How can a binder cover an exposed patch of hydrophobic side chains while also suiting the polar and charged groups around it? That is the problem posed by a largely helical face of acyl carrier protein from an unclassified Shewanella. The binder is a nanobody, numbered sequentially along its chain. All structures and outcomes here are computed, and none has been measured.

Target: MTINDVTNFIIDYVRQHLEDDSQIIDENCNFVSTGYLDSFAILSLIMTLESQYEIKFAPSELAESELQVIGNLAQVVVNKIAGRD

Starting nanobody: QVQLQESGGGLVQPGGSLRLSCAASGSIFIFDVMGWYRQDPGKGRELVALINSDGRTKYAGSVKGRFTISRDNAKNTVYLEMSSLKPEDTAVYYCNALRLNSRGLLEFFWGQGTQVTVSS

Computed backbone of the complex, before any changes:
């Protein structure tokens, strides 16, 4: 599982929540400050990542603003997959 | 000071039912999302069910069809109705709440937990 695979998974998730397909969404996108995802969609994304990659997020991690940027979230996911074995 | 307090946990036989409650105090706002996590000893917490202020829900696959989340915004309270309980559902259940503050930052709130034990 590469960081590109995870990044694209998250991009696709964010794009599914947009009505306008003309927006450029990449690893630098902050899906909170842009308003692209509301609070429910953000936690739903976390739930989806936990299920898809068989990983868990600690409460302290969910509070970190850096997880609001697609590339940073993807890196945390990749790190958790690696730490799982 | 926001405080979340769970109640309703206990010992139940497989196939049984329980209803968990979690009341928030010290809050002057309605949370965007409330939900439930559960934790086995030695593992991190995992999301079980979420509900937004409009009543839209999401469930973990392992509990879908058996658990129902609901909320009462006037009481700042979230509920988890658990049915067809299995030994695998044994865990400490924590409630959580989430809001996006005026600075655009996510604020997460967690309760103290209530034990649910499902044993034959």
């Amino acid at each position: 599982m590469t960081i590109n695979d995870v990044t694209n998974f998250i991009i696709d998730y964010v794009r599914q929540h947009l009505e306008d397909d003309s927006q450029i969404i990449d690893e630098n996108c902050n899906f909170v400050s842009t308003g692209y995802l509301d609070s429910f969609a953000i936690l739903s994304l976390i739930m989806t990542l936990e299920s898809q990659y068989e990983i868990k997020f600690a409460p302290s991690e969910l509070a970190e603003s850096e997880l609001q940027v697609i590339g940073n979230l993807a890196q945390v996911v990749v790190n958790k997959i690696a730490g799982r074995d | 000071q926001v405080q979340l307090q769970e109640s309703g946990g206990g010992l139940v036989q497989p196939g049984g039912s329980l209803r968990l409650s979690c009341a928030a105090s010290g809050s002057i706002f309605i949370f965007d999302v409330m939900g439930w996590y559960r934790q086995d000893p030695g593992k991190g917490r995992e999301l079980v069910a979420l509900i937004n202020s409009d009543g839209r829900t999401k469930y973990a696959g392992s509990v879908k069809g058996r658990f129902t989340i609901s909320r009462d915004n006037a009481k700042n309270t979230v509920y988890l109705e658990m049915s067809s309980l299995k030994p695998e559902d044994t865990a400490v259940y924590y409630c959580n709440a989430l809001r996006l503050n005026s600075r655009g930052l996510l604020e997460f709130f967690w309760g103290q937990g209530t034990q649910v034990t499902v044993s034959s």

Every edit is to the binder. Each design is made from the running best, initially the starting nanobody, and compared with it.

## Design 1

In CDR1, D32 hydrogen-bonds to target S39. In CDR2, L50 touches target F40, L43 and M47, and in CDR3, L106 meets target I42. What does D32E+L50T+L106H do?

Result: Predicted affinity decreases, and the edits are dropped. No reliable pose emerges. Making two hydrophobic contacts more polar may be costly, but the edits cannot be separated.

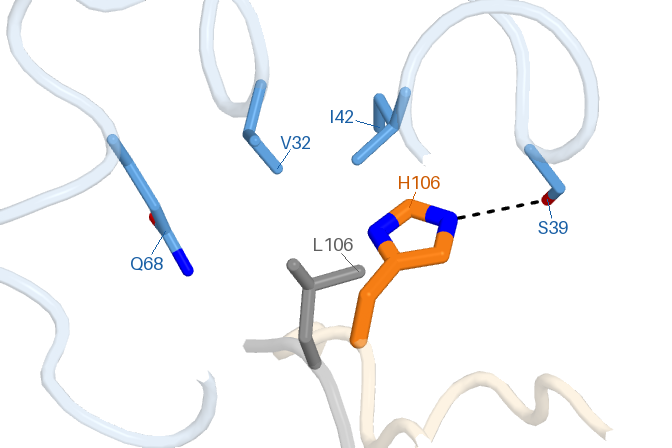
L106H near target V32, S39, I42 and Q68, with the old side chain gray, the new one orange and target residues blue. The close-ups each come from a single predicted structure, whose polar contacts are dashed; the text goes by what most predictions agree on, which may be fewer bonds.

## Design 2

In CDR2, K58 lies against target S44 and M47, while Y59 grazes M47. With L106 still on target I42, how does K58W+Y59M+L106F fare?

Result: The set is predicted to be harmless but no better, and is not kept. W58 meets target F40, M59 makes no lasting contact, and F106 reaches target F31, V32, I42, L62 and Q68. Broader contact need not bring a gain.

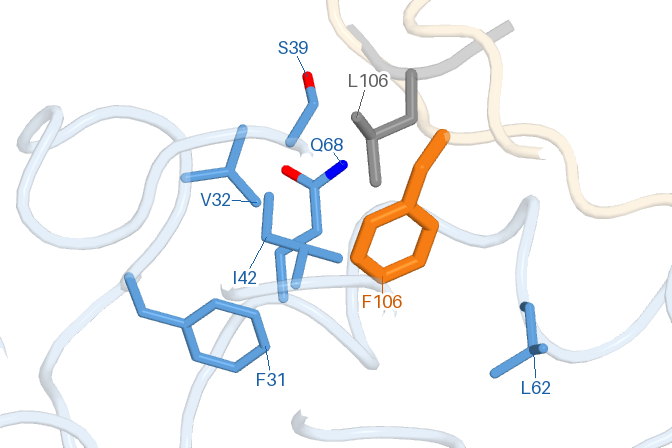
L106F with target F31, V32, I42, L62 and Q68.

## Design 3

R56 in CDR2 rests on target F40, K58 on target S44 and M47, and L98 in CDR3 on target S39 and L43. What follows from R56F+K58L+L98W?

Result: The edits are predicted to be severely damaging and are discarded. The pose is too uncertain to read. Tryptophan might crowd the interface, though any of the three could be responsible.

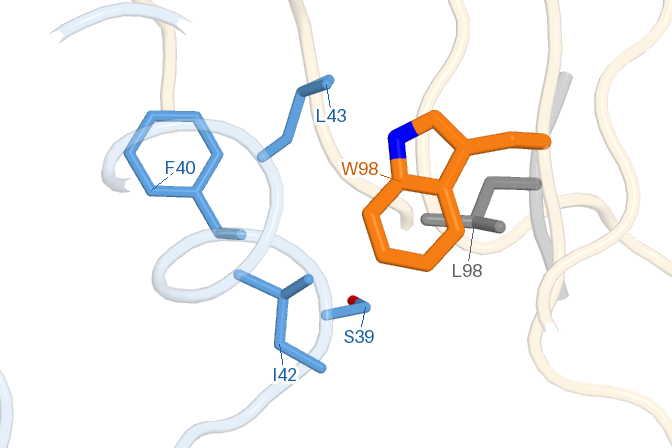
L98W near target S39, F40, I42 and L43.

## Design 4

R56 lies against the ring of target F40. What happens when R56E reverses its charge?

Result: This is predicted to improve binding and becomes the running best. The pose shifts, and E56 only skims target F40. Framework R45 gains a salt bridge with target E50, and binder N96 and L98 reach target L43 and I42, respectively, while some other contacts lapse. Since the target is acidic, the benefit may come from shedding arginine and reseating the binder.

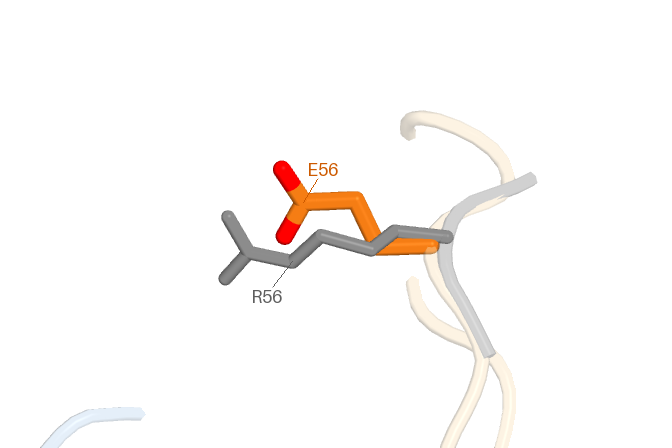
R56E, with the old binder laid onto the new pose and no target residue close enough to draw.

## Design 5

E56 and K58 now only brush target F40, while L98 contacts target S39, I42 and L43. How does E56Q+K58A+L98F compare?

Result: Predicted affinity increases, and all three edits carry forward. The pose moves again: Q56 settles on target F40, A58 lies lightly against the surface, and F98 meets target L43. Binder L50 engages target L43 and M47, and framework Y37 reaches target P59, though the R45 salt bridge goes. Removing two charges may suit this hydrophobic patch, but no edit is isolated.

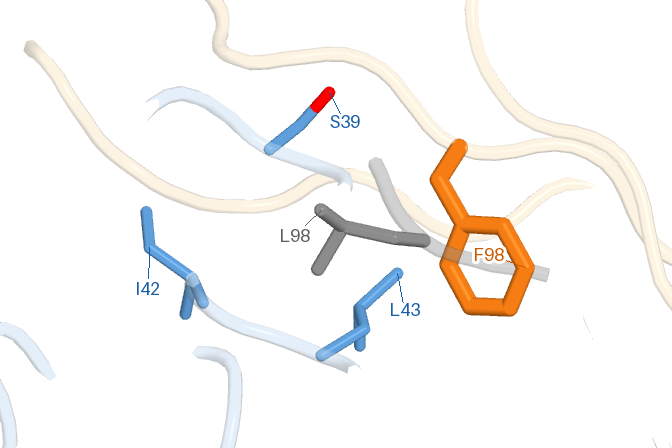
L98F with target S39, I42 and L43.

## Design 6

L105 in CDR3 touches target S65. What is the effect of L105F?

Result: The edit is predicted to impair binding and is left behind. F105 still meets target S65, but binder L100 leaves target I42. A small polar partner probably offers a ring little, and the extra bulk may disturb the loop.

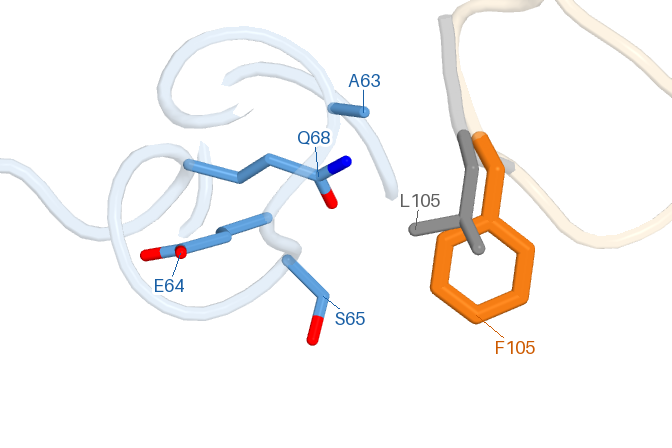
L105F beside target A63, E64, S65 and Q68.

## Design 7

D54 in CDR2 has no stable target contact, and L106 lightly touches target S39, I42, L43, L62 and A63. What does D54E+L106F change?

Result: The pair is predicted to be tolerated, without gain, so the running best stands. E54 remains unengaged. F106 contacts target I42 as binder L100 loses it, perhaps an even trade.

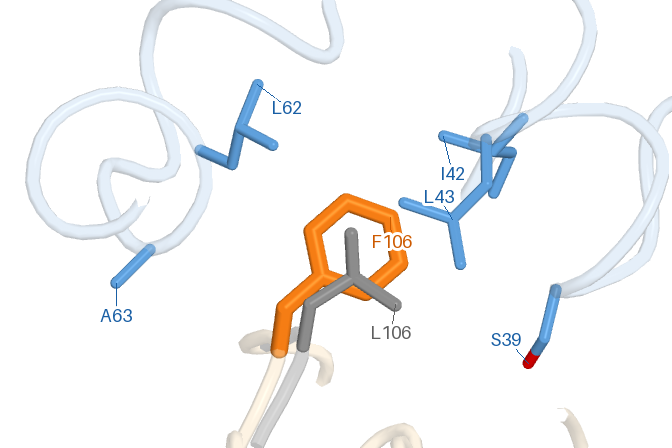
L106F among target S39, I42, L43, L62 and A63.

## Design 8

In CDR2, N52 contacts target F40 and T57 grazes it. In CDR3, the G104 backbone hydrogen-bonds to target Q68. How does N52I+T57R+G104R fare?

Result: These edits are expected to reduce affinity sharply and are dropped. No dependable pose remains to show why. Replacing glycine could strain the loop, and two added arginines could be hard to accommodate.

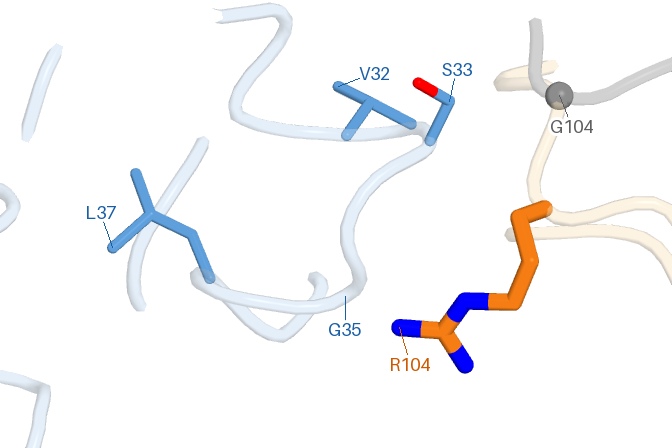
G104R near target V32, S33, G35 and L37.

## Design 9

Q56 lies on target F40. What does the nonpolar substitution Q56L do?

Result: Predicted affinity is essentially unchanged, and Q56 stays. L56 also lies on target F40, suggesting that this contact needs neither the amide nor a more hydrophobic side chain.

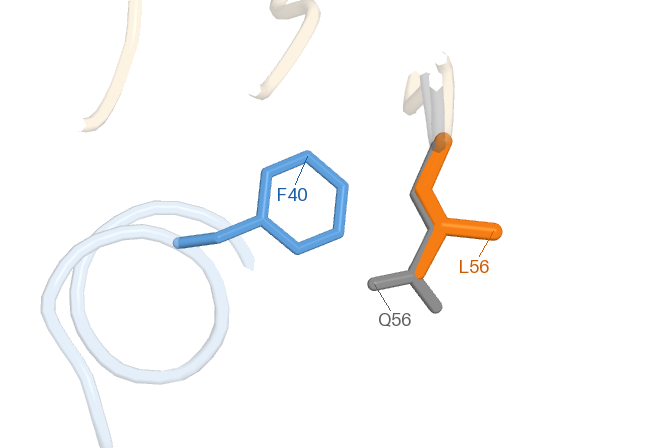
Q56L beside target F40.

## Design 10

N52 also touches target F40. What happens with the longer, charged side chain of N52R?

Result: The edit is predicted to be harmful and is not adopted. R52 keeps the contact and adds a salt bridge with target D38. An exposed ion pair may not repay the cost of desolvating and ordering arginine.

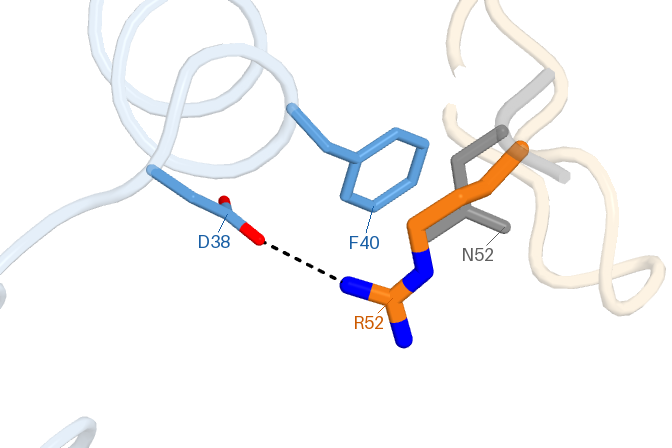
N52R with target D38 and F40.

## Design 11

I51 in CDR2 makes only glancing contact with target F40. Does I51M matter?

Result: Predicted affinity falls, so I51 stays. M51 is just as marginal to target F40, and the contacts offer no clear explanation. Isoleucine here may help support the binder's own fold.

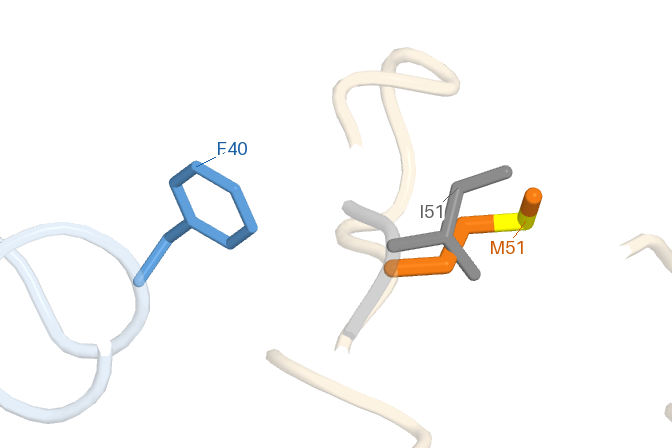
I51M near target F40.

## Design 12

In CDR3, G104 bonds through its backbone to target Q68, and F108 covers target P59 and L62. What comes of G104H+F108L?

Result: The pair is predicted to impair binding and is set aside. H104 lacks the hydrogen bond, L108 retains only target P59, and binder L100 leaves target V32 and I42. Either edit could be loosening the loop's hold.

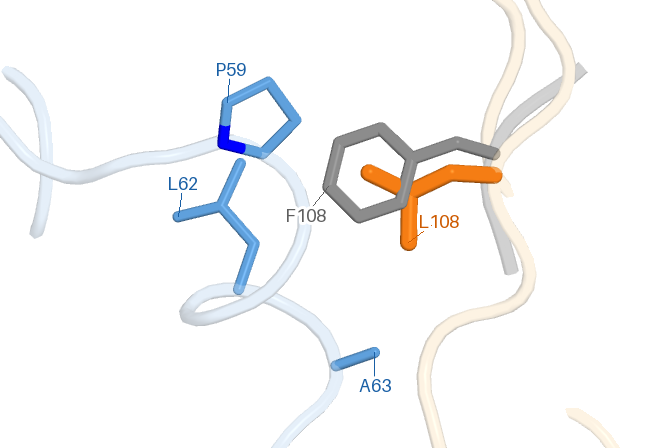
F108L with target P59, L62 and A63.

## Design 13

L100 in CDR3 sits against target V32 and I42. How does L100D compare?

Result: This is expected to reduce affinity, and leucine is retained. D100 hydrogen-bonds to target S39, but gives up both hydrophobic contacts, and binder G104 loses its bond to target Q68. A carboxylate probably fits poorly beside these nonpolar groups.

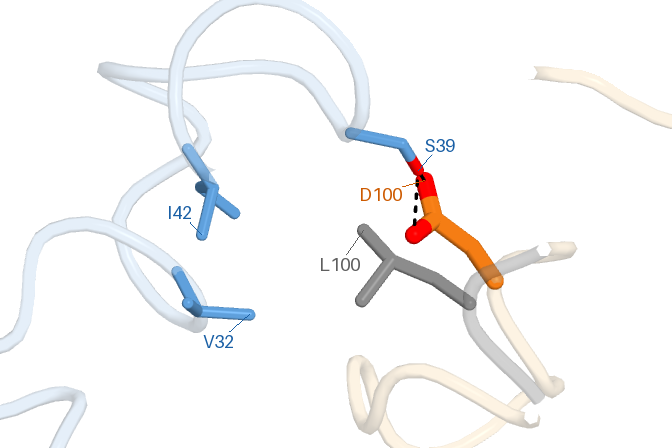
L100D near target V32, S39 and I42.

## Design 14

V33 in CDR1 contacts target S39, F40 and L43. What does the extra carbon of V33I do?

Result: It is predicted to be highly damaging and is discarded. I33 touches the same residues, while binder L100 loses target I42. That loss also occurs harmlessly in design 7, so a likelier cause is that valine already fills the available space.

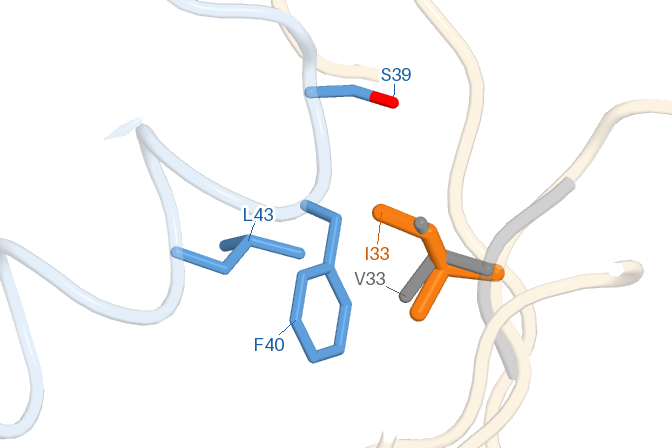
V33I against target S39, F40 and L43.

## Design 15

I30 in CDR1 has no lasting target contact, while L50 meets target F40, L43 and M47. What is the effect of I30S+L50I?

Result: The pair is predicted to be advantageous and joins the running best. S30 stays off the target and I50 keeps the same partners, while binder D32 and L100 gain contact with target S39. Isoleucine's branching may fit better, or serine may relax CDR1; the pair cannot distinguish these.

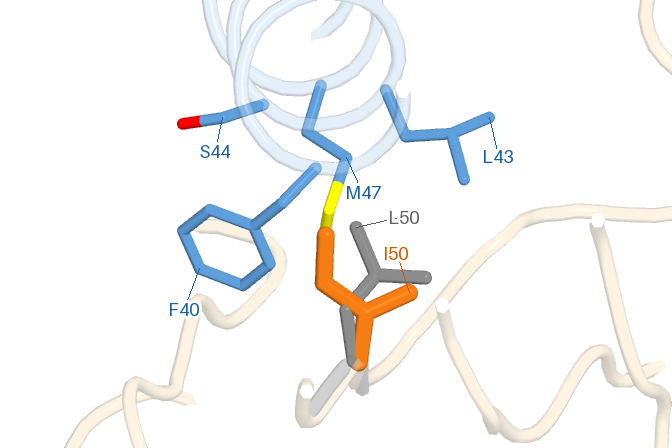
L50I with target F40, L43, S44 and M47.

## Design 16

F98 touches target L43, L100 meets target V32, S39 and I42, and F108 covers target P59, L62 and A63. How does F98L+L100A+F108I fare?

Result: Predicted affinity drops steeply, and none of these edits is kept. L98 contacts target S39 and L43, but A100 merely grazes target S39 and I108 holds only target L62. Shrinking three side chains together probably leaves too much hydrophobic surface uncovered.

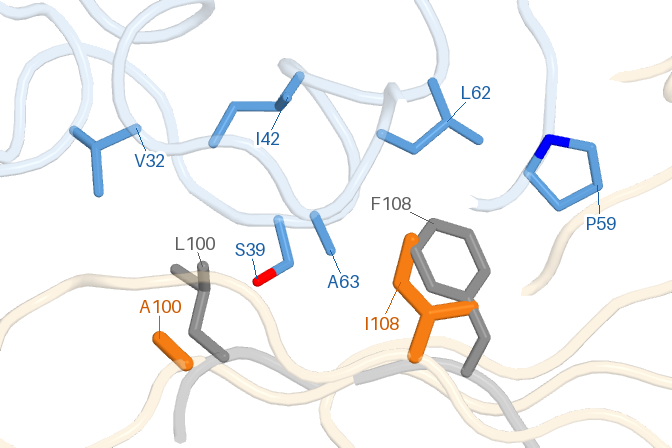
F108I+L100A near target V32, S39, I42, P59, L62 and A63.

## Design 17

T57 just brushes target F40. What does the more rigid T57P do?

Result: It is predicted to be harmless, with no benefit, and T57 remains. P57 makes the same faint contact, suggesting that this side chain contributes little.

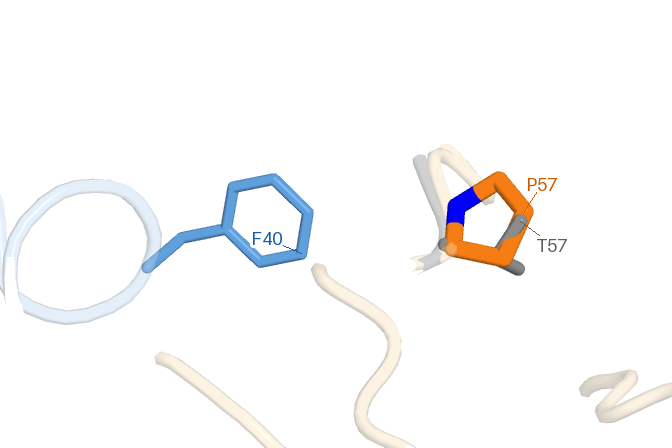
T57P near target F40.

## Design 18

L106 makes only light contacts with target S39, I42, L43, L62 and A63. What follows from L106S?

Result: The edit is expected to enhance affinity and is kept. S106 hydrogen-bonds to the backbone of target L62 and contacts target A63. Framework E46 gains a salt bridge with target K56, although binder L100 and L105 lose contacts. The hydroxyl probably supplies a specific bond that neither leucine nor phenylalanine can make.

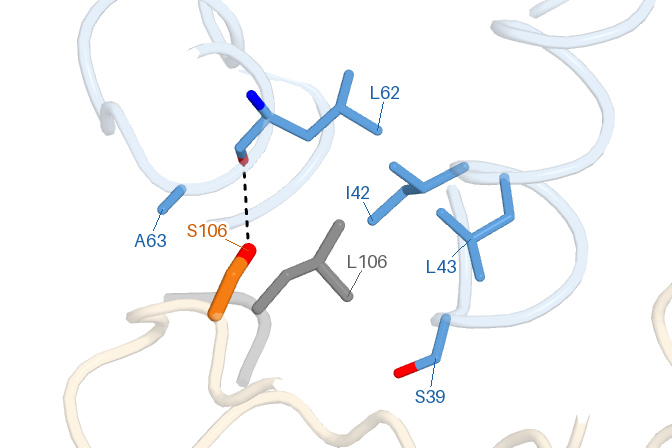
L106S among target S39, I42, L43, L62 and A63.

## What this target wants

The best design overall is design 18, which carries I30S+L50I+R56Q+K58A+L98F+L106S. It has a confidently modelled interface and is predicted to bind far better than the start.

Final nanobody: QVQLQESGGGLVQPGGSLRLSCAASGSIFSFDVMGWYRQDPGKGRELVAIINSDGQTAYAGSVKGRFTISRDNAKNTVYLEMSSLKPEDTAVYYCNAFRLNSRGLSEFFWGQGTQVTVSS

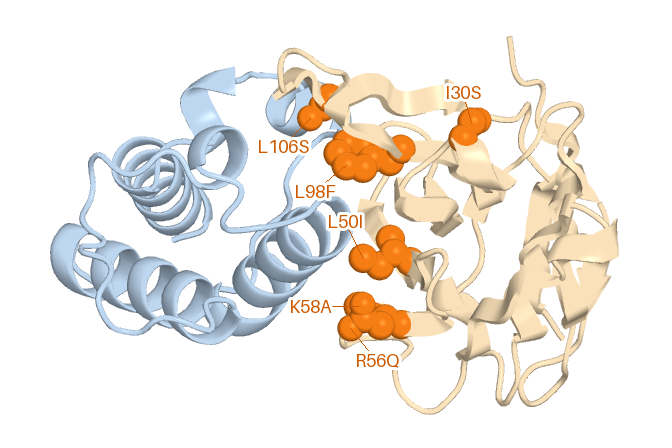
The final complex, with the target pale blue, the binder pale orange and side chains that differ from the start as orange spheres.

The predictions favor closely fitted hydrophobic cover for target F40, L43 and M47, supplied by binder V33, L47, I50 and F98. Uncharged N52, Q56 and A58 surround target F40, with leucine also acceptable at binder position 56. Aromatic F108 covers target L62 and A63, while framework Y37, R45 and W110 meet target P59.

Around this core, they favor a few well-placed polar contacts: binder D32 to target S39, the G104 backbone to target Q68, S106 to the target L62 backbone, and E46 to target K56.

In the binder, they argue against enlarging V33 or L105, arginine at 52 or 56, methionine at 51, aspartate at 100, and shrinking the CDR3 hydrophobic residues together. On this surface, an added salt bridge or a wider spread of contacts does not by itself raise predicted affinity.